Mutating an antibody Fv against a bacterial DUF1059 domain-containing protein

Target sequence: MNTAFSYACKDCEGMEACPGKVIAATKDEVWKLMELHAVVAHGEDPSSWDADTRAYLGTLIKPA

Starting Fv: VH: QVQLVQSGAEVKKPGASVKVSCKAFGYNFTKHPIHWVRQAPGQGLEWVGWILRDDDDTRYAQKFQGRVTMTRDTSISTAYMELSRLRSDDTAVYYCARYRSPRKGPRRAYWGQGTMVTVSS VL: DIQMTQSPSSVSASVGDRVTIACQASQSINSHLNWYQQRPGKAPQLLIYKASNLESGVPSRFSGSGSGTDFTLTINSLQPEDFATYYCQQSKSSPLTFGGGTKLEIK

Co-folded model of the target and the binder:
Amino acid sequence: MNTAFSYACKDCEGMEACPGKVIAATKDEVWKLMELHAVVAHGEDPSSWDADTRAYLGTLIKPA
Amino acid sequence: QVQLVQSGAEVKKPGASVKVSCKAFGYNFTKHPIHWVRQAPGQGLEWVGWILRDDDDTRYAQKFQGRVTMTRDTSISTAYMELSRLRSDDTAVYYCARYRSPRKGPRRAYWGQGTMVTVSS
Amino acid sequence: DIQMTQSPSSVSASVGDRVTIACQASQSINSHLNWYQQRPGKAPQLLIYKASNLESGVPSRFSGSGSGTDFTLTINSLQPEDFATYYCQQSKSSPLTFGGGTKLEIK
């Protein structure tokens, strides 16, 4: 029984060179870590991600 | 150059279904959602829904839930919107649109020419 | 769902005038507000994204401002090609709702 989830930044369009990956027990936790990674590693502002960008990113969250 | 070309006008009776196509040219279509927006004659714009990557990830406005199905055939770069159990107030021009919404940088928007769907008895 | 209220529903103006169109969201959408122009019989065209950023090729006489719930499109020195209907749209959350539109007519 596997309840963890993961996001690999390299799976995102335009981020293929980034080795960052986050794993957490829930999708909500993965979202928080993904957003923090974007801030720390890439200087992004996640509040600037509109609904269709966020929906795309959500499709990259997978069972770990 | 990015271009979206839609199927021709349709006339349908109440209770029927319609399937509108939207063929994409000039871009890598596998990464970008396709939105569908309709506009009844003389009225404003109404978002119908979107399809992300393949058929697995769709979102529809609540008023269309249960009646609309959005699909994509990536082998021919074509998106589809099917609306069932048509009624007269579904008469509208249906647009497909592609929004490029990268995590960073400018948004781009490309619209199809529109498909008129007329529902009359 | 987030409701978008646009005002006025129509406005008459002359070439050279300055026009301001308002759009209000029923809850905060941060800056996730787009503006579209639609000429009769044509598909909508994106003018402004994220409240204040002009789409490529849009003349500098168009500007957008606002955040949270209150947004404004301003058109300075109206040109003949600017007479169209204008729509705001929120892109914060699905469904991506539009305002009711503002028809800009020649006086």

The site centers on target S47 to L60, a mostly helical stretch holding the acidic pair D50 and D52, with Y7, E13, M15 and E44 nearby. Binder residues are always labelled heavy or light, and all others belong to the target. Numbering runs sequentially along each chain and follows no antibody scheme. Every structure and change in binding is a prediction, not a measurement.

At the start, heavy R103 in CDR-H3 reaches target Y7 and E44, while heavy R107 pairs with D50 and D52. CDR-H2 rests against the helix around A55, and the light chain meets S47 to A51. This Fv is the first working design.

1. Heavy P33M/L52D with light S94N, compared with the working design, produces far looser predicted binding. Originally heavy L52 in CDR-H2 lies against target A55, while heavy P33 and light S94 only graze D52 and A51. The mutant cannot be placed reliably. A carboxylate beside the A55 methyl may be costly, but the mutations cannot be judged separately.

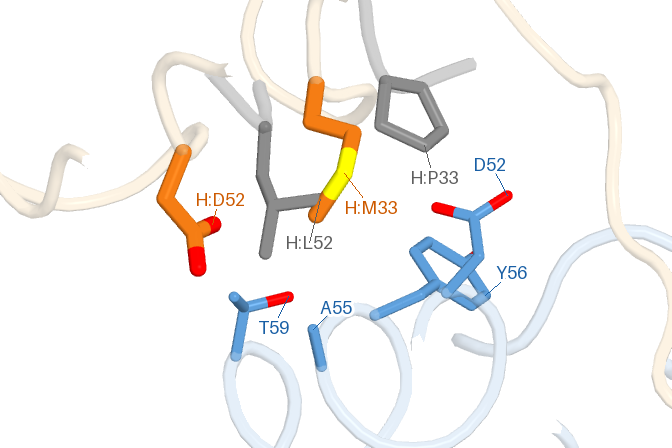
Heavy P33M/L52D near target D52, A55, Y56 and T59, with old side chains gray, new ones orange and target residues blue. These views use one predicted model apiece and draw its polar contacts as dashes; some don't hold up in repeat predictions, and the text doesn't count them.

2. With heavy K31L and light H32Y/S91T installed, the binder is expected to be far inferior. Heavy K31 only brushes target Y56, but light H32 and light S91 together cover S47 to A51 and hydrogen-bond to its backbone. No dependable complex emerges for the mutant, so crowding by the larger light-chain residues is only a guess.

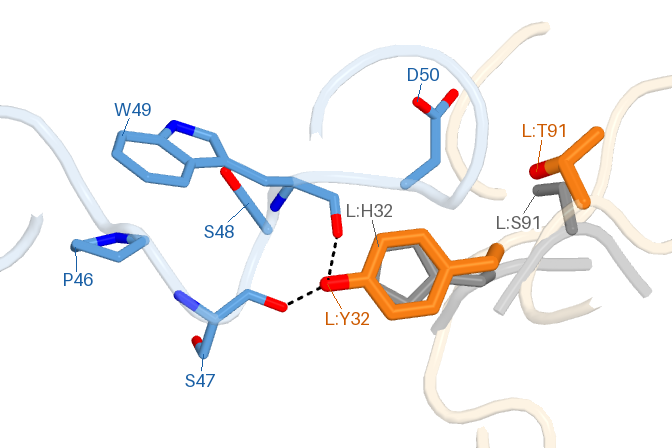
Light H32Y/S91T beside target P46 to D50.

3. Heavy L52F/R107E with light I29V likely disfavors complex formation strongly. Light I29 has no lasting contact, heavy L52 meets target A55, and heavy R107 forms salt bridges with D50 and D52. A glutamate facing those aspartates plausibly repels them, although the mutant's placement is uncertain and the charge reversal is not tested alone.

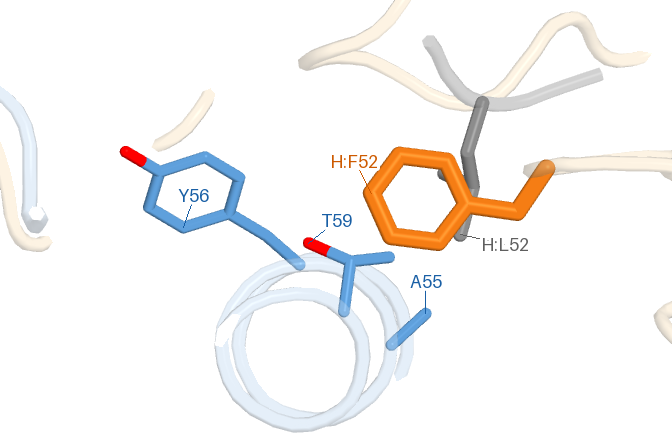
Heavy L52F with target A55, Y56 and T59.

4. Light H32N gives tighter predicted binding than the working design. In CDR-L1, the histidine lies along target S48 to D50 and bonds to the S47 backbone. Asparagine bonds to the S48 backbone instead and stays against D50. Light N30 and light K92 gain hydrogen bonds to the S47 backbone, though heavy S101 loses its bond to D52. The smaller amide may let neighboring groups reach the target's main chain. The mutation is carried forward.

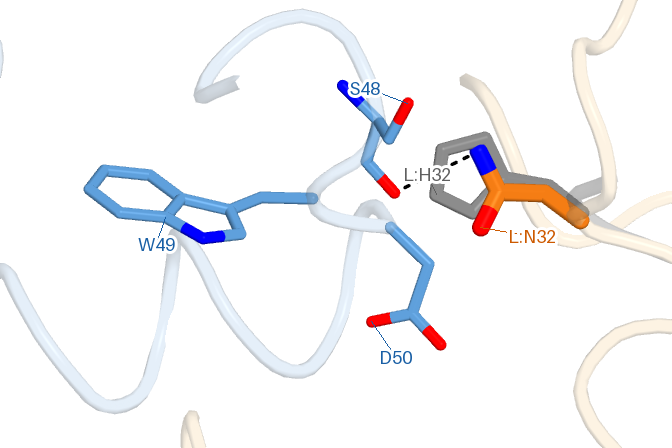
Light H32N with target S48, W49 and D50, the old binder overlaid on the new pose.

5. Carrying light S91Y, the binder is predicted to be inferior. This CDR-L3 position keeps its backbone bond to target A51, and the ring adds contact with D50. New hydrogen bonds form elsewhere, but light K50 loses its bond to the S48 backbone. The contacts do not clearly explain the decline.

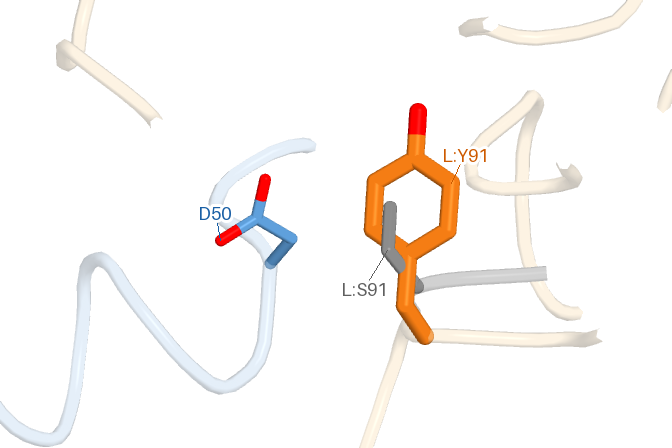
Light S91Y beside target D50.

6. Heavy K104I likely disfavors complex formation. The CDR-H3 lysine lies against target M15 and E44, whereas isoleucine turns to E13 and Y56. Heavy R103 loses its hydrogen bond to Y7 and heavy P33 leaves A55, suggesting that the branched hydrophobic residue shifts the loop.

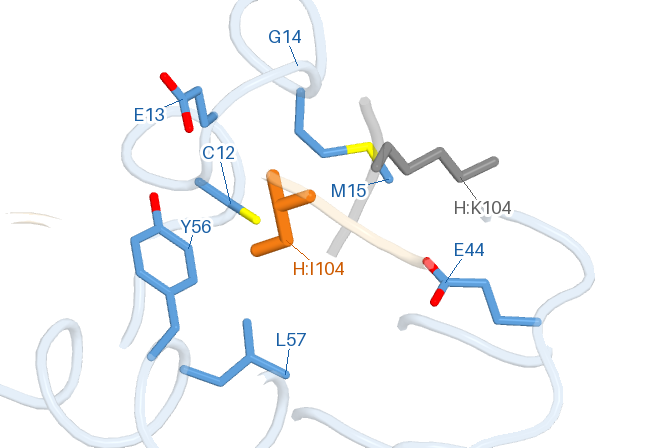
Heavy K104I among target E13, M15, E44 and Y56.

7. Heavy S101P loosens modelled binding relative to the working design. The CDR-H3 serine touches target D52 and makes a backbone hydrogen bond to T53. Proline does neither and merely skims E13. Its rigid ring and missing amide hydrogen probably disturb this arrangement, and new bonds from heavy H32 to E13 and heavy R53 to T59 do not compensate.

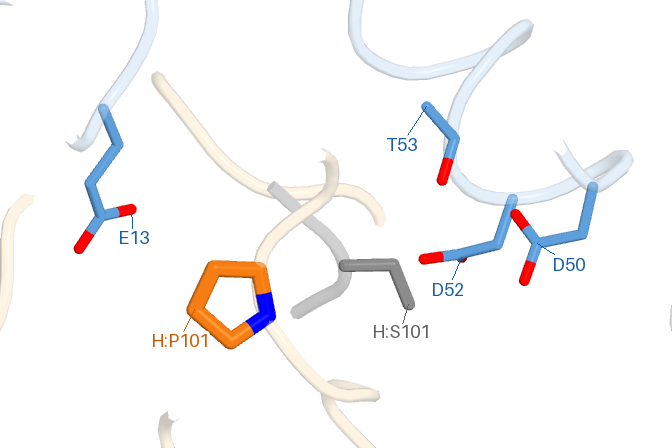
Heavy S101P with target E13, D50, D52 and T53.

8. With heavy K104A in place, predicted binding is about equivalent. Alanine gives up the lysine's contacts with target M15 and E44 and hardly reaches E13, while heavy R107 gains a bond to T53. The lysine thus seems dispensable, and the penalty in design 6 more likely comes from adding isoleucine. The working design is unchanged.

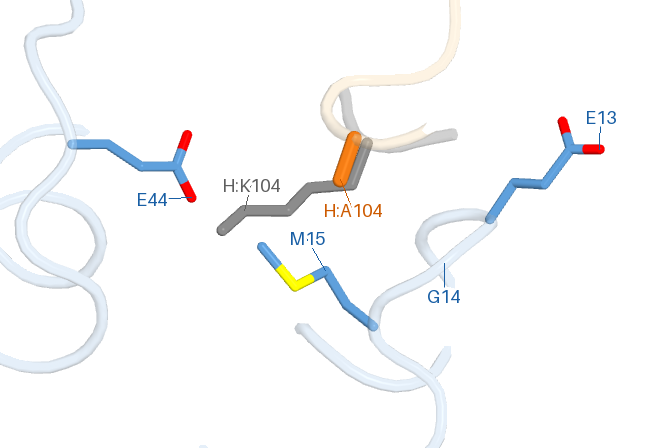
Heavy K104A near target E13, G14, M15 and E44.

9. Heavy R107Y likely favors complex formation. The salt bridges to target D50 and D52 disappear, and tyrosine makes only glancing contact with either. However, heavy S101 gains hydrogen bonds to D50 and T53. The benefit may be indirect, with the serine settling where arginine had competed for D50. A salt bridge must also repay the cost of removing water from its charges. The mutation joins the working design.

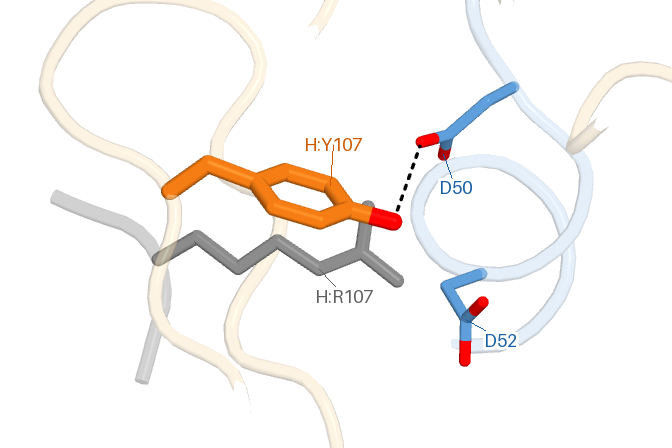
Heavy R107Y beside target D50 and D52.

10. Heavy R103E, set against the working design, yields looser predicted binding. Arginine hydrogen-bonds to target Y7, pairs with E44 and lies along M15, W49 and L57. Glutamate loses all of this, only grazing E13, and heavy S101 loses a bond to T53. This patch appears to suit a long side chain with a positive tip.

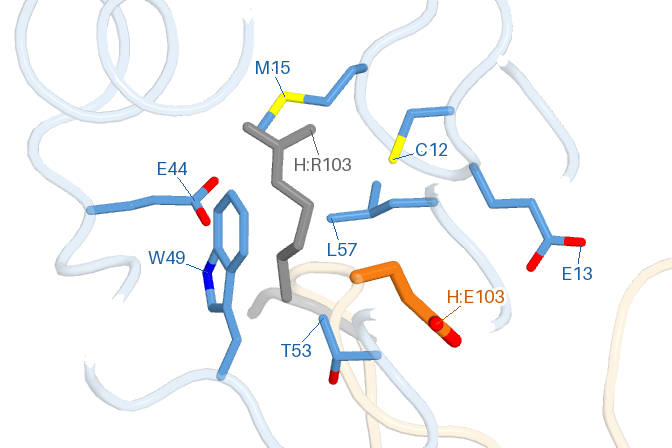
Heavy R103E among target E13, M15, E44, W49 and L57.

11. With heavy L52I/P102V and light L96F installed, the binder is computed to be far inferior. Heavy I52 keeps target A55 but loses the leucine's contact with T59. Heavy V102 now meets E13 and Y56, and light F96 meets A51, where their predecessors scarcely touched the target. Contacts mostly increase, so they do not account for so large a drop.

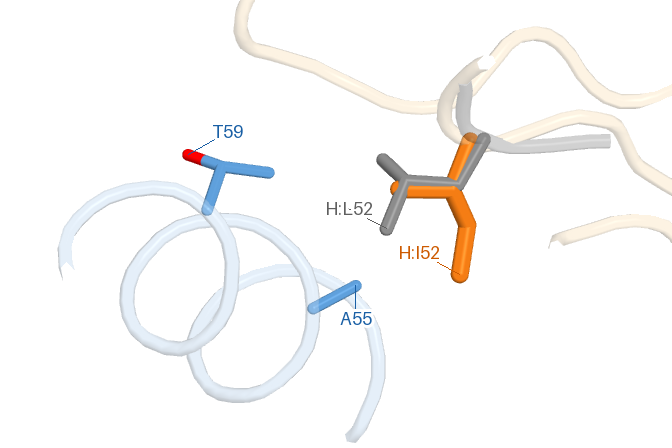
Heavy L52I with target A55 and T59.

12. Heavy L52Y/Y107F with light K50N likely works against complex formation. Heavy Y52 holds target A55 but not T59, and heavy F107 moves to E13. In CDR-L2, light N50 loses the lysine's S48 backbone bond and D50 contact. Despite some gains elsewhere, the heavy R100 salt bridge to E13 and the heavy S101 bond to D50 also go. These polar losses may matter, but no single mutation can be blamed.

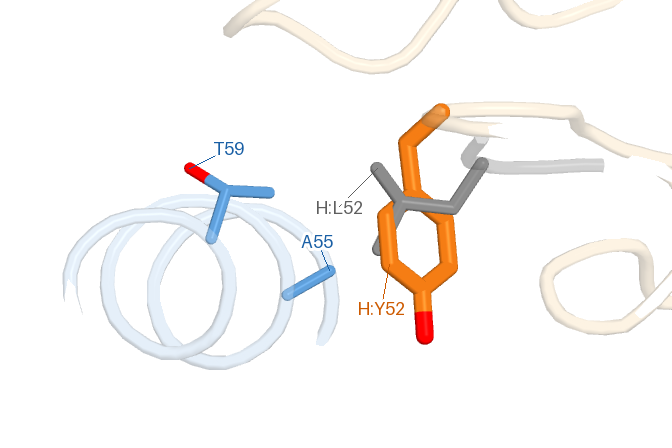
Heavy L52Y with target A55 and T59.

13. Light S93E produces about the same predicted binding as the working design. Serine and glutamate alike only brush target A51, so this CDR-L3 position seems too peripheral for the charge to matter. The mutation is not kept.

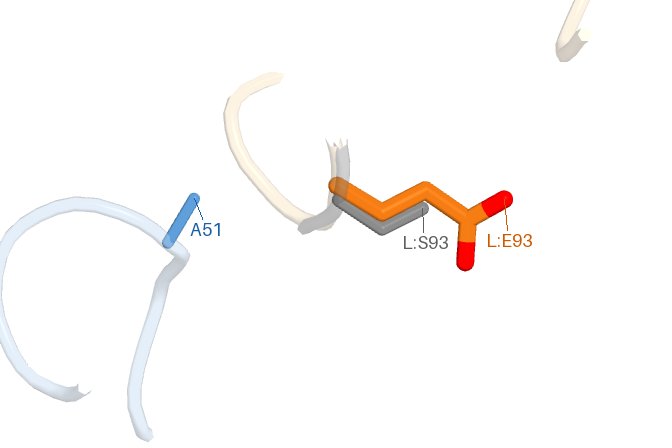
Light S93E near target A51.

14. With light N30S, the binder is expected to be roughly equivalent. The CDR-L1 asparagine bonds to the target S47 backbone, while the shorter serine just skims S47 and S48. That bond appears to contribute little here. The working design retains asparagine.

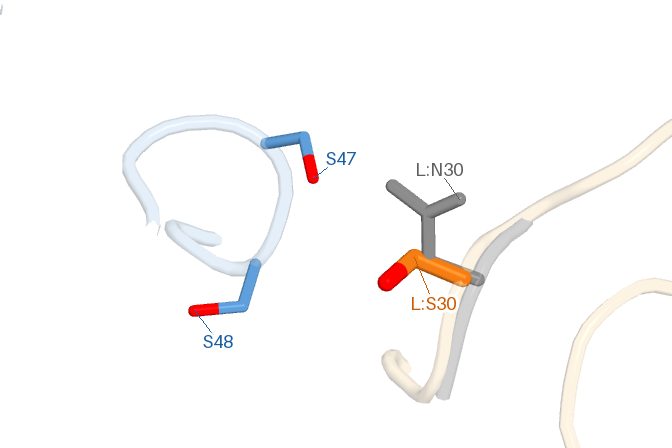
Light N30S beside target S47 and S48.

15. Heavy P102L likely leaves complex formation essentially unaffected. The CDR-H3 proline hardly meets target T53, whereas leucine rests on E13 and Y56. Light K50 loses its S48 backbone bond, perhaps offsetting the added contact. Proline stays.

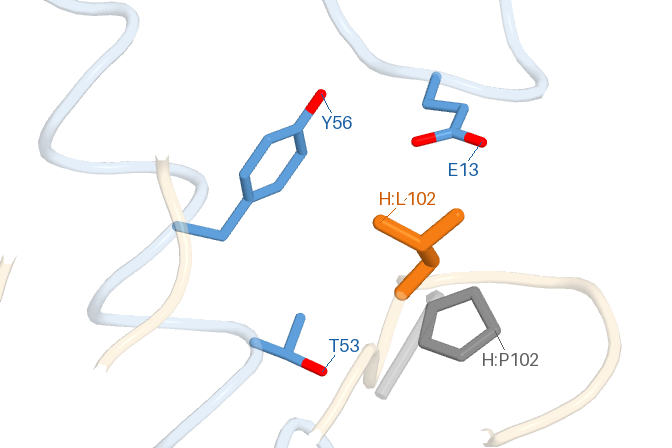
Heavy P102L with target E13, T53 and Y56.

16. Heavy Y99L weakens predicted binding compared with the working design. The CDR-H3 tyrosine lies against target D52, which leucine scarcely reaches, and light K50 loses contact with D50. The larger ring may help support the interface around both aspartates.

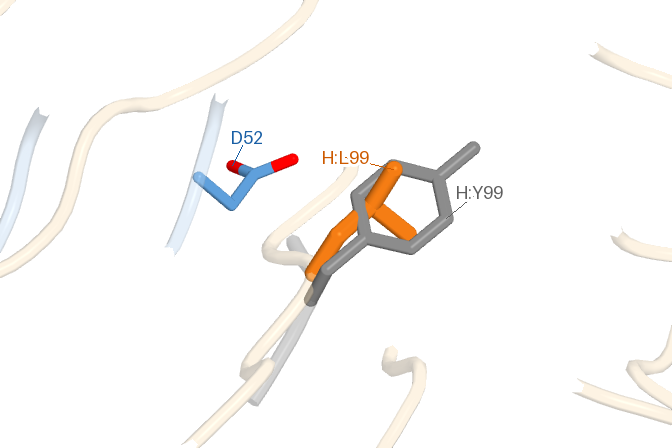
Heavy Y99L beside target D52.

17. With heavy N28G and light N30S/S91R installed, the binder is predicted to be superior. Light R91 keeps the backbone bond to target A51 and adds a salt bridge to D52. Light S30 bonds to the S47 side chain as well as its backbone, while heavy position 28 has no lasting contact before or after. Heavy K31 gains T59, light N32 bonds to the S47 backbone and light L96 meets A51, though heavy W50 leaves D52. Since light N30S alone was neutral, the new charge pair is a plausible cause, but it is not isolated. All three mutations are carried forward.

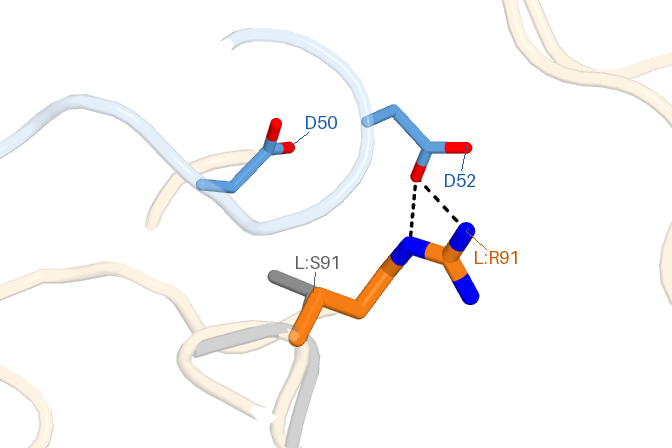
Light S91R with target D50 and D52.

18. Heavy S101Y likely disfavors complex formation. Serine hydrogen-bonds to target D50 and T53, whereas tyrosine only grazes T53. Heavy P33, heavy Y99 and heavy R103 lose contact with A55, D52 and W49 respectively, despite gains elsewhere. The ring is probably too large to put its hydroxyl where serine's sits.

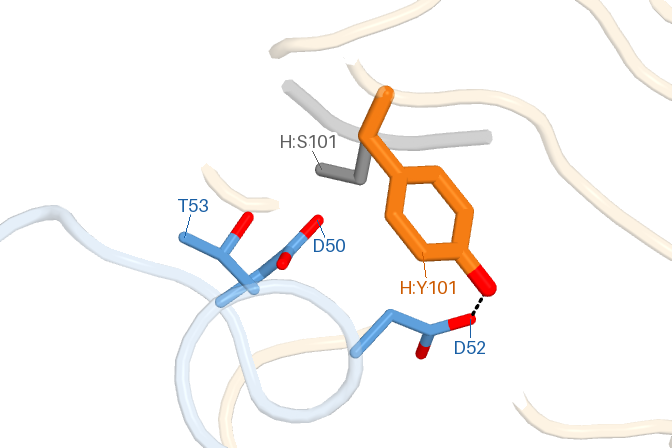
Heavy S101Y with target D50, D52 and T53.

The best overall is design 17, which carries heavy N28G/R107Y and light N30S/H32N/S91R. Its predicted binding is far better than that of the start, and its interface is modelled with confidence.

Final Fv: VH: QVQLVQSGAEVKKPGASVKVSCKAFGYGFTKHPIHWVRQAPGQGLEWVGWILRDDDDTRYAQKFQGRVTMTRDTSISTAYMELSRLRSDDTAVYYCARYRSPRKGPYRAYWGQGTMVTVSS VL: DIQMTQSPSSVSASVGDRVTIACQASQSISSNLNWYQQRPGKAPQLLIYKASNLESGVPSRFSGSGSGTDFTLTINSLQPEDFATYYCQQRKSSPLTFGGGTKLEIK

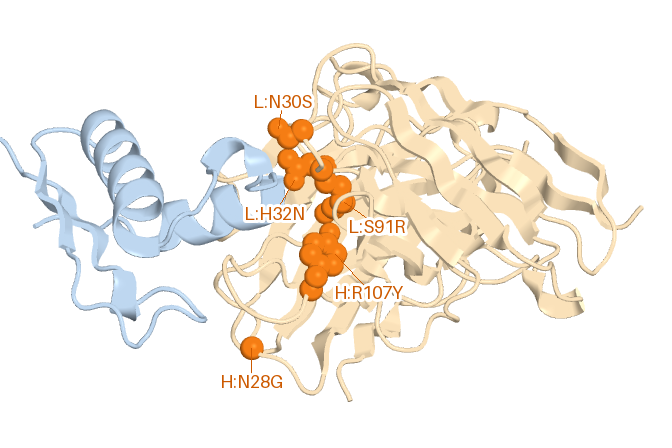
The whole final complex, with the target pale blue, the binder pale orange and side chains that differ from the start as orange spheres.

The predictions favor a binder whose CDR-H3 carries a long, positive arginine at heavy 103 for target Y7 and E44, a small hydrogen-bonding serine at heavy 101 for D50 and T53, and tyrosine at heavy 99 against D52. Along the S47 and S48 backbone they favor compact polar groups, notably asparagine at light 32. Positive charge suits this acidic site selectively: arginine at light 91 belongs to an improved combination, yet tyrosine outperforms arginine at heavy 107, and alanine can replace lysine at heavy 104.

They disfavor glutamate at heavy 103, proline or tyrosine at heavy 101, leucine at heavy 99, isoleucine at heavy 104 and tyrosine at light 91. Leucine at heavy 52, against A55 and T59, is the cautious choice, since every replacement fares worse, though always alongside other mutations. Extra hydrophobic contact with E13 and Y56 brings no predicted gain.